Antibody variants against a DUF4376 domain-containing protein

This site on a DUF4376 domain-containing protein posed a mixed chemical problem. A strand with exposed backbone lay beside hydrophobic helical surface, with charged side chains among them. An antibody Fv had to cover the nonpolar parts while leaving polar groups either paired or in water.

Target sequence: MWLDKSTRVGLFNSISIEKQIGKSDTVLWYDAIKYIIPIPDALAMLNALELYALNCYNVTQSHIAAVRLLQTIEEIENYDYKSGYPVKLSFLG

Starting Fv: VH: EVQLVQSGAEVKKPGASVKVSCKASGYTDTIHRDHWVRQAPGQGLEWIGYILFVIGYPTYARKFQGRVTMTADTSTSTVYMELSSLRSEDTAVYYCARTPAFVGSDDEYWGQGTLVTVSS VL: DVQVTQSPSSLSASVGDRVTITCRSSQSILNSAGDDTLSWYLHKPGKAPQLLIYEASNRASGVPDRFSGSGSGTDFTLTISSLQPEDFATYYCQQSYLYRWTFGQGTKVEIK

Backbone model:
């Protein structure tokens, strides 16, 4: 299940509430499949996703800053905007 | 088809550490856990813990807390289990097993086992 | 951690016999989705354990229909309706509540 930011924030809030009321796991449904996730695992995965997103954001901002310093069309066209991003999270083993 | 291939047999002295590897091959489209289970001679199966592979997040059985470390290398599709402060009762065959992380299913794979012998 | 206890520890049987092995957990292993997190394994020397039954009663792929599981909550049963020569092995129940595993002590099924 791939998650936009609003979904990740919503899940974090919902699972944090479940933790506060003493639940040990959460049940999530996606594409007609039932997932039973221990709350520590769910929060660890959401934290990893947020750190990945933060790293991507910071790399993008660093590229924007670098591009602003370029003076010619040739320099802009040759700028490597794909460098520096973290390795994509993979669910493949 | 997933296959789990473990590292070879080890002979260790008491007080040493051992690190067993489990390398996965084949394609999977689900998040998974890699469990470690051992069997000492004449004994039953004993769970050591698991690691949530994609983020390297381990959970250990209480008996092994403080002596075991599990790690994952996603670039080589390999998980590791390291057991420290070895004793003779740690002599066992150690297995890795892979399951889907958050669903109940029979989609479960086992490594061939690794004999670890601890002798004084 | 949840404890599980098997009975009997060993038994002798002949080909064609009906075999029943029981497993009791120290607490309910029903998860919040209503699944009983109990599995049964077959284990032979020199081989990895083989999953027979998951979620108390679901037969794993390729497992013959003479194997069946039943029970819920804390009390579970594996039944082999007609024992075959290849079924002489040690059987383990295993709880997996919150994906933490505990195995029973095993039941050795021997030829009589």
């Amino acid at each position: 299940m791939w998650l936009d930011k609003s979904t990740r924030v919503g899940l974090f809030n919902s699972i944090s509430i479940e933790k506060q009321i003493g639940k040990s796991d959460t049940v999530l449904w996606y594409d007609a499949i039932k997932y039973i996730i221990p709350i520590p695992d769910a929060l660890a995965m959401l934290n990893a996703l947020e750190l990945y997103a933060l790293n991507c954001y910071n790399v993008t901002q660093s590229h924007i800053a670098a591009v602003r310093l370029l003076q010619t069309i040739e320099e802009i066209e040759n700028y490597d905007y794909k460098s520096g991003y973290p390795v994509k999270l993979s669910f493949l083993g | 088809e997933v296959q789990l291939v473990q590292s070879g047999a080890e002979v260790k002295k008491p007080g040493a550490s051992v690190k067993v590897s489990c390398k996965a091959s084949g394609y999977t489209d689900t998040i998974h856990r890699d469990h470690w289970v051992r069997q000492a001679p004449g004994q039953g199966l004993e769970w050591i813990g698991y690691i949530l592979f994609v983020i390297g997040y381990p959970t250990y059985a209480r008996k092994f807390q403080g002596r075991v470390t599990m790690t994952a290398d996603t670039s080589t599709s390999t998980v590791y289990m390291e057991l420290s402060s070895l004793r003779s009762e740690d002599t066992a065959v150690y297995y890795c097993a892979r399951t889907p992380a958050f669903v109940g299913s029979d989609d479960e794979y086992w490594g061939q086992g690794t004999l670890v012998t601890v002798s004084s | 951690d949840v404890q599980v206890t098997q009975s009997p520890s060993s038994l002798s049987a002949s080909v064609g016999d009906r075999v029943t092995i029981t497993c009791r957990s120290s607490q309910s292993i029903l998860n919040s989705a209503g699944d009983d997190t109990l599995s049964w394994y077959l284990h032979k020397p020199g081989k990895a354990p083989q999953l027979l039954i998951y979620e108390a009663s679901n037969r794993a792929s390729g497992v013959p229909d003479r194997f069946s599981g039943s029970g819920s909550g804390t009390d579970f049963t594996l039944t082999i309706s007609s024992l075959q020569p290849e079924d002489f092995a040690t059987y383990y129940c295993q709880q997996s509540y919150l994906y933490r595993w505990t195995f029973g002590q095993g039941t050795k099924v021997e030829i009589k």

All structures and binding outcomes here were computed, and none was measured. Numbering runs sequentially along each chain, not by an antibody scheme. Antibody residues are marked heavy or light, and unmarked residues belong to the target. Each variant was made from, and compared with, the best design so far.

1. Heavy F53Y added a hydroxyl to a CDR-H2 ring that had no steady contact with the target. The modelled interface was essentially unchanged, and the mutation was not kept. Tyrosine found no lasting partner either, which probably explained the indifference.

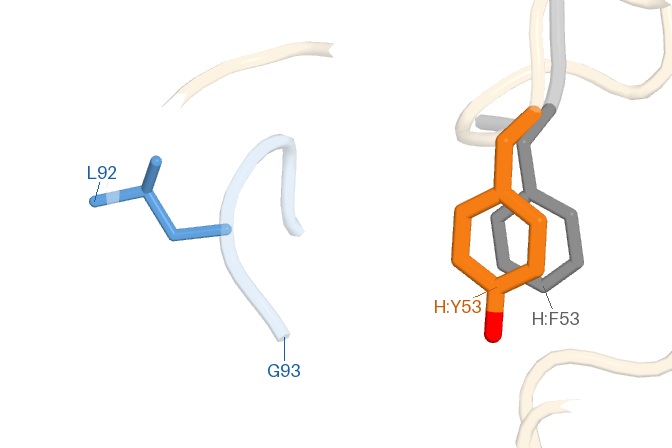
Heavy F53Y, with the old side chain in gray, the new one in orange, and target residues L92 and G93 in blue. Only one of the repeated predictions is pictured each time, with dashes for its possible hydrogen bonds; the text follows the consensus of the predictions, so the two can differ.

2. Light N31Q lengthened a CDR-L1 amide that only grazed D25 and I36. The modelled interface deteriorated, so asparagine stayed. The variant could not be placed reliably on the target, leaving no contacts from which to infer a cause.

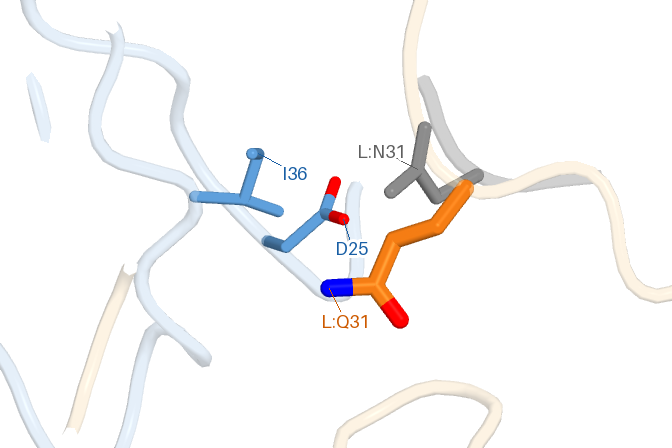
Light N31Q, laid onto the earlier design's pose, beside D25 and I36.

3. Heavy F102K replaced a CDR-H3 phenylalanine that lay against Y35, I37, P38, D41 and M45 and made a backbone-to-backbone hydrogen bond with I36. The modelled interface improved, and the mutation was carried forward. Lysine rested on I33 and Y35 instead, while heavy T30 reached F91 and both heavy I31 and heavy A101 reached Y35. The loops apparently settled into a different arrangement that was worth more than the ring's contacts.

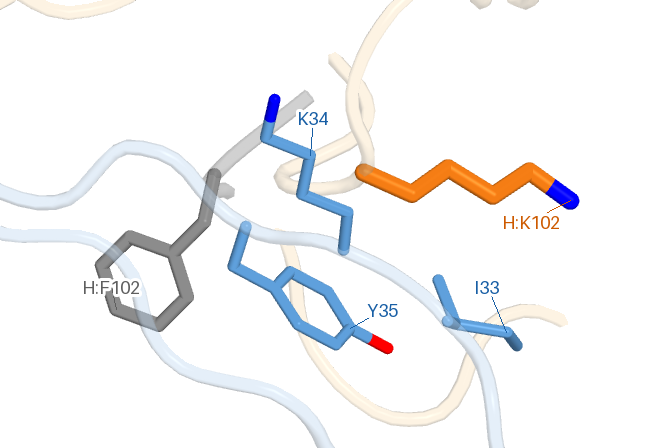
Heavy F102K beside I33, K34 and Y35, with the old binder laid onto the new pose.

4. Heavy T30S and heavy Y57K came together. The CDR-H1 threonine had touched F91, and the CDR-H2 tyrosine had covered P40, D41 and A44. This pair improved the modelled interface, and both were kept. Serine only brushed F91, while lysine formed a salt bridge with D41 and still met A44; heavy I55 lost contact with A48. The charge pairing was a plausible source of the gain, although neither mutation was tried alone.

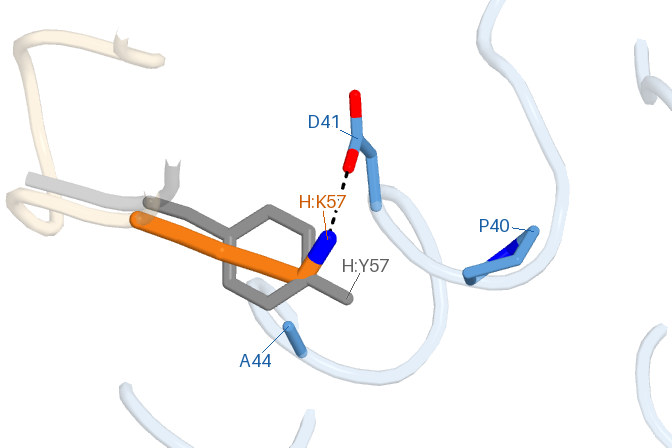
Heavy Y57K with P40, D41 and A44.

5. Light L98K put a charge in place of a CDR-L3 leucine that sat against S24 and D25. The modelled interface deteriorated sharply, and leucine was retained. No dependable pose emerged, so the cause remained unclear. A nearby aspartate was evidently not enough to make lysine suitable.

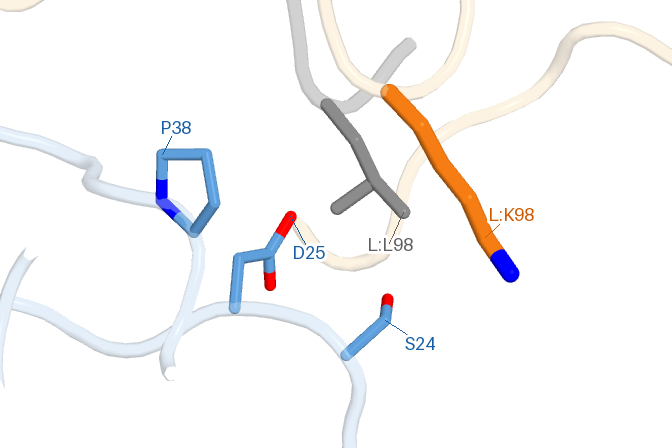
Light L98K near S24, D25 and P38.

6. Light S32W enlarged a CDR-L1 serine that hydrogen-bonded to D25 through both backbone and side chain. The result was a poorer modelled interface, and the variant was dropped. Tryptophan leaned on K23 and D25 without either bond, and light N31 lost its contact with I36, although heavy I55 gained one with F91. The bulky ring probably displaced the light-chain loop.

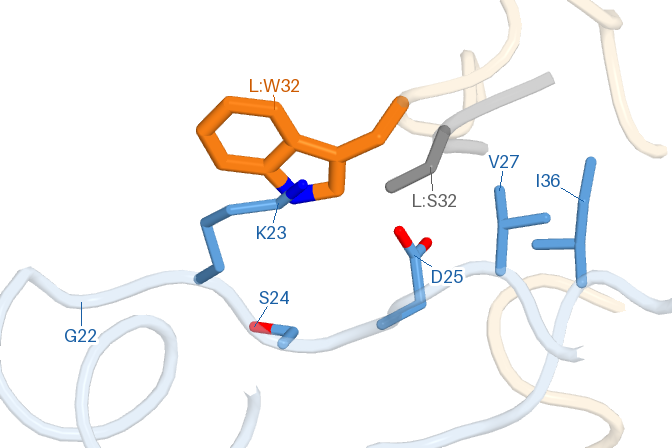
Light S32W among K23, S24, D25, V27 and I36.

7. Light S32A removed the hydroxyl with which the same serine bonded to D25. The modelled interface held steady, and serine remained. Alanine preserved the backbone bond and touched D25 and T26. Set beside the tryptophan result, this suggested that small size and backbone placement mattered more than the hydroxyl.

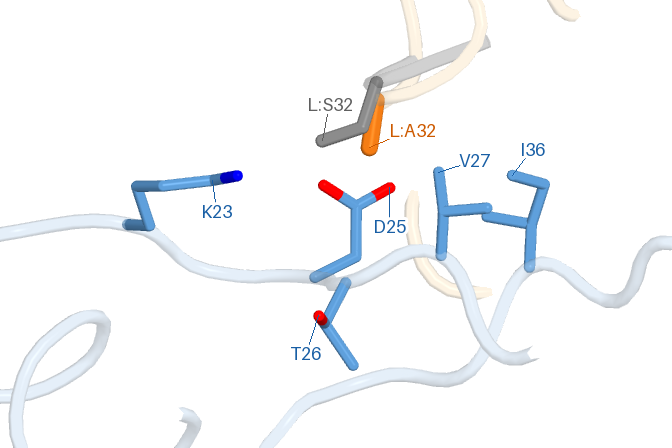
Light S32A with D25, T26 and neighbouring target residues.

8. Heavy S30V was combined with light N31Y, changing a serine that skimmed F91 and an asparagine that rested on I36. A large deterioration of the modelled interface followed, and neither was kept. Valine contacted target Y30 and F91, and the new tyrosine contacted D25 and I36, but light S32 lost its backbone bond to D25. Crowding in CDR-L1 would fit the earlier glutamine result, though the valine could also have contributed.

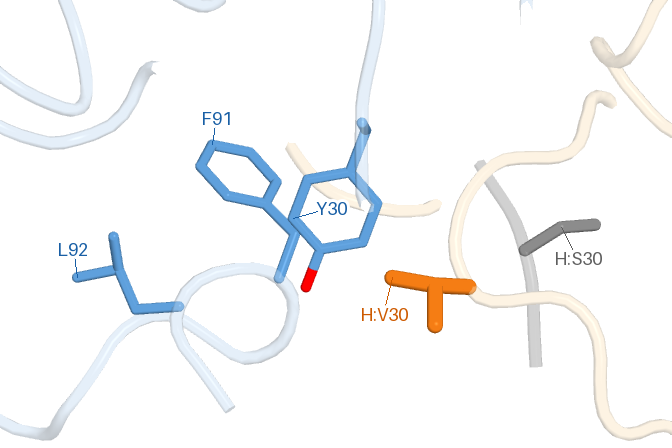
Heavy S30V beside target Y30, F91 and L92.

9. Heavy K57M exchanged the lysine that paired with D41 and touched A44 for a neutral chain of similar size. The modelled interface deteriorated, and lysine stayed. Methionine still reached both residues but could not form the salt bridge, which pointed to the positive charge as the useful feature.

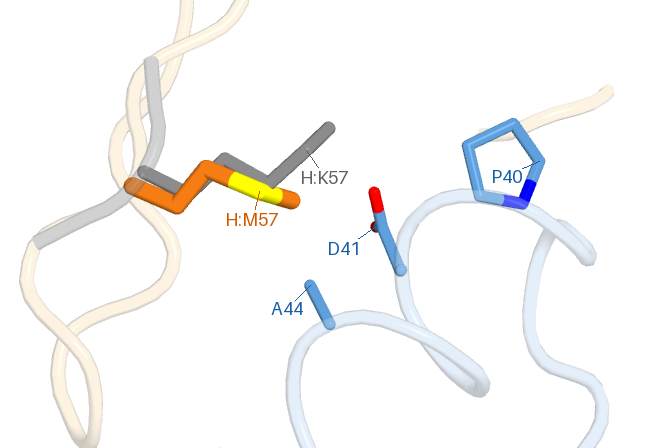
Heavy K57M with P40, D41 and A44.

10. Heavy K102L placed a branched hydrocarbon where lysine had lain along I33 and Y35. This made the modelled interface worse and was not adopted. Leucine made only glancing contact with I33, K34 and Y35, and heavy V103 lost its backbone pairing with K34. Like phenylalanine, leucine may have favored a less suitable arrangement of CDR-H3 along the strand.

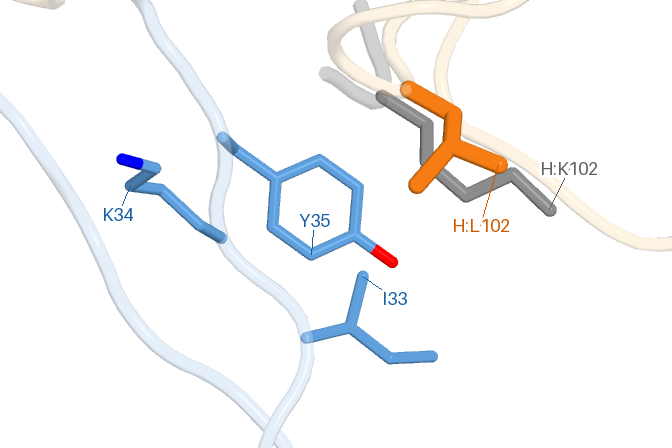
Heavy K102L alongside I33, K34 and Y35.

11. Heavy R33Y replaced a CDR-H1 arginine that formed a salt bridge with D41. The modelled interface improved, making this the best design so far. Tyrosine both hydrogen-bonded to D41 and packed against it, and light S32 gained packing with D25. Since heavy K57 already supplied a countercharge, a neutral donor may have satisfied D41 at a lower desolvation cost than another cation.

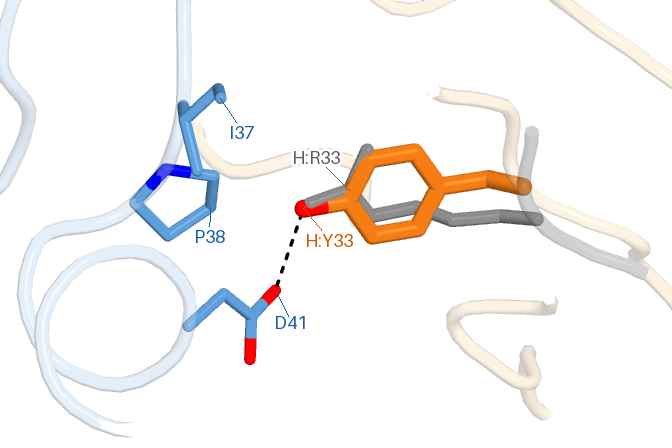
Heavy R33Y near I37, P38 and D41.

12. Heavy V103I was paired with light L98V. The CDR-H3 valine had bonded to the K34 backbone and touched K34, Y35 and I36, while the leucine had met S24, D25 and P38. Little changed in the modelled interface overall, and neither was carried forward. Isoleucine kept the valine's contacts, whereas light V98 no longer reached D25. New packing of heavy Y50 on D41 and light Y97 on S24 may have offset that loss.

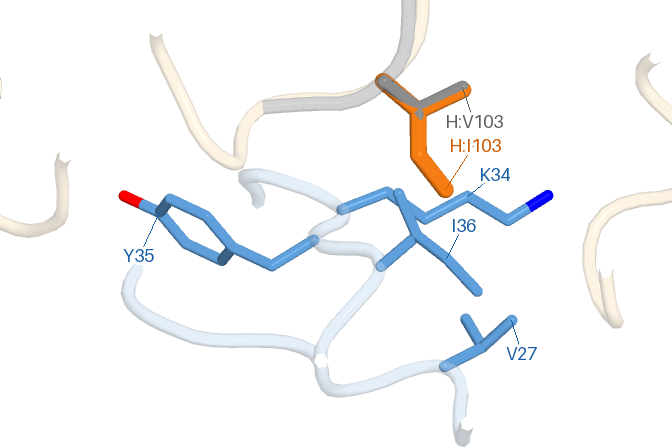
Heavy V103I with V27, K34, Y35 and I36.

13. Light Y99R changed a CDR-L3 tyrosine that hydrogen-bonded to the I36 backbone and lay against I36 and P38. The modelled interface neither improved nor deteriorated appreciably, so tyrosine stayed. Arginine kept the bond and the P38 contact, suggesting that the ring was dispensable. Elsewhere, light L98 lost P38, while light A33 gained packing with I36 and heavy Y50 with D41.

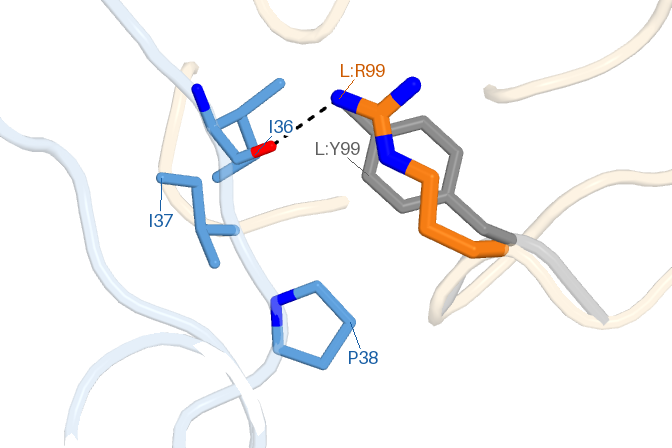
Light Y99R beside I36, I37 and P38.

14. Heavy K102E reversed the charge of a lysine that by then touched only I33. The modelled interface stayed about level, and lysine was retained. Glutamate lay against I33 and Y35. With phenylalanine and leucine both faring worse than lysine, the position seemed to prefer a flexible chain with a polar tip of either charge.

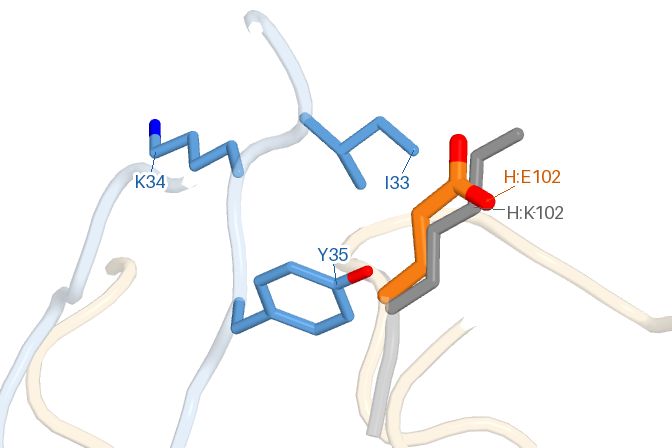
Heavy K102E alongside I33, K34 and Y35.

15. Heavy Y33R and heavy V54I changed the tyrosine bonded to D41 and a CDR-H2 valine seated on M45 and F91. Together they made the modelled interface deteriorate greatly, and both were discarded. Arginine regained its salt bridge, and isoleucine touched S90 and F91 but not M45. Heavy A101 lost its backbone pairing with I36, and light S32 lost part of its hold on D25. New packing on Y35 and I36 apparently could not compensate. The arginine had fared worse before, but each mutation's share was not separable here.

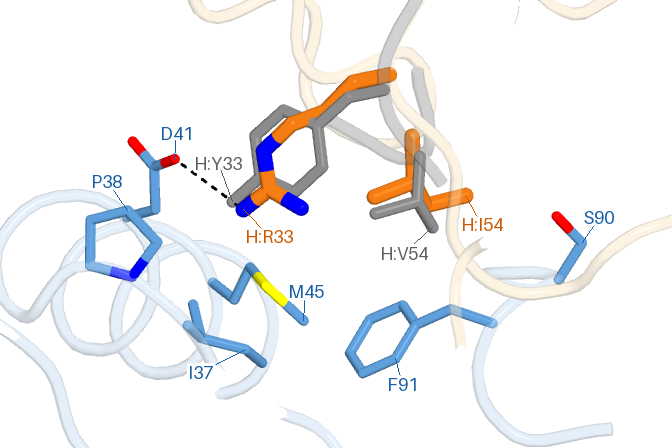
Heavy V54I and heavy Y33R with I37, P38, D41, M45, S90 and F91.

16. Light Y99H put a smaller ring in place of the tyrosine that bonded to the I36 backbone and covered I36 and P38. The modelled interface was comparable, and the mutation was not kept. Histidine retained the bond and the P38 contact, although heavy Y33 lost its packing on D41. As with arginine, a hydrogen-bond donor that reached P38 seemed sufficient.

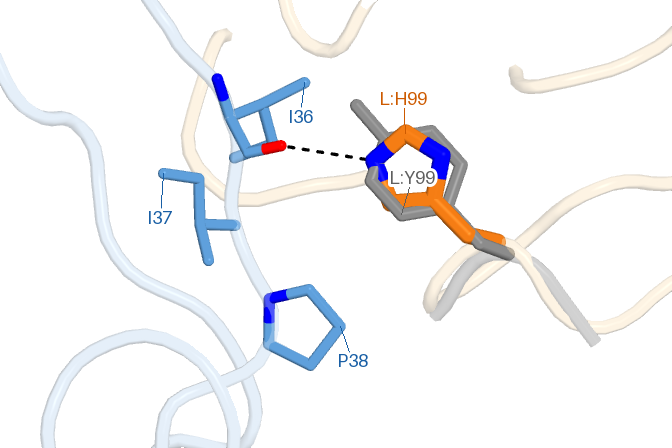
Light Y99H beside I36, I37 and P38.

17. Heavy V103I, now alone, extended the valine that paired with the K34 backbone and touched K34, Y35 and I36. It left the modelled interface much as it was, and valine remained. Isoleucine made the same contacts, so the extra carbon appeared to fit without adding anything.

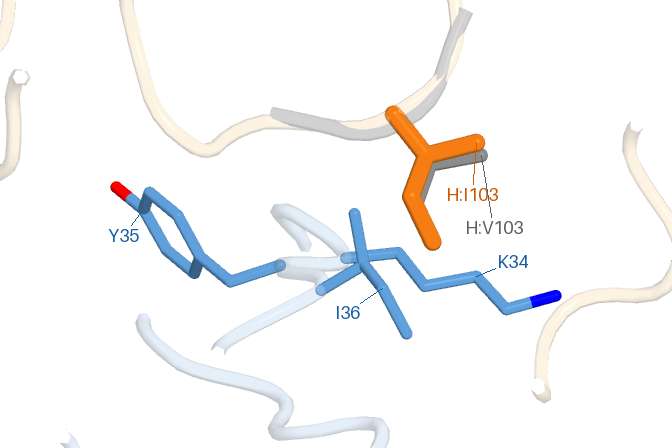
Heavy V103I with K34, Y35 and I36.

18. Light Y97D introduced an acid at a CDR-L3 position in faint contact with S24 and D25. No clear change in the modelled interface resulted, and tyrosine stayed. Aspartate sat near the like charge of D25, and light S32 lost its packing on D25 and its bond to that residue's backbone. The contacts did not explain why this was tolerated.

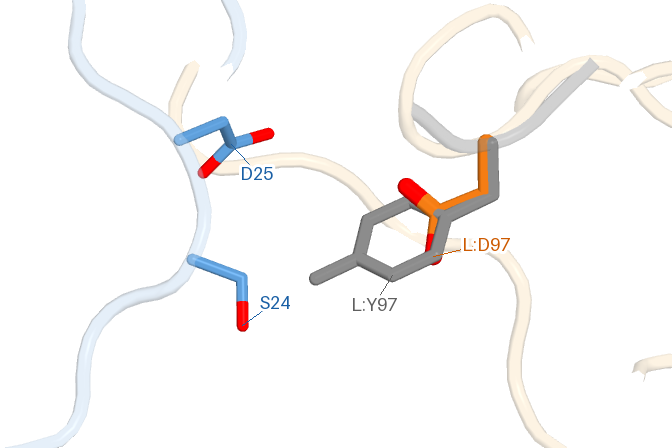
Light Y97D near S24 and D25.

The best design overall was variant 11, carrying heavy T30S, heavy R33Y, heavy Y57K and heavy F102K. Its interface was modelled with confidence, and its predicted binding was far better than that of the start.

Final Fv: VH: EVQLVQSGAEVKKPGASVKVSCKASGYTDSIHYDHWVRQAPGQGLEWIGYILFVIGKPTYARKFQGRVTMTADTSTSTVYMELSSLRSEDTAVYYCARTPAKVGSDDEYWGQGTLVTVSS VL: DVQVTQSPSSLSASVGDRVTITCRSSQSILNSAGDDTLSWYLHKPGKAPQLLIYEASNRASGVPDRFSGSGSGTDFTLTISSLQPEDFATYYCQQSYLYRWTFGQGTKVEIK

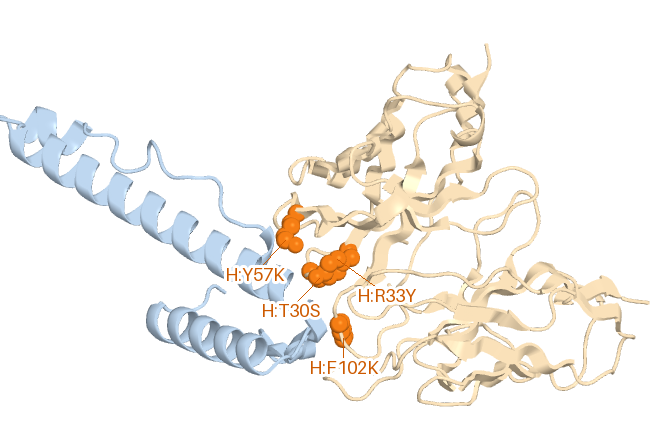
The whole final complex, with the target in pale blue, the binder in pale orange, and side chains that differ from the start as orange spheres.

The predictions favored a binder that paired its backbone with the target strand, through heavy A101 to I36 and heavy V103 to K34, with lysine or glutamate between them at heavy 102. Around D41, they favored a cation at heavy 57 together with neutral tyrosine donors at heavy 33 and heavy 50. Heavy I31, heavy L52, heavy V54 and heavy I55 supplied aliphatic cover for the patch around M45. On the light chain, the preferred pattern was asparagine at 31, a small residue at 32 bonded to D25, an aliphatic residue at 98, and a donor to the I36 backbone at 99. The predictions argued against larger side chains at light 31 and light 32, lysine at light 98, arginine at heavy 33 alongside heavy K57, and hydrophobic residues at heavy 102.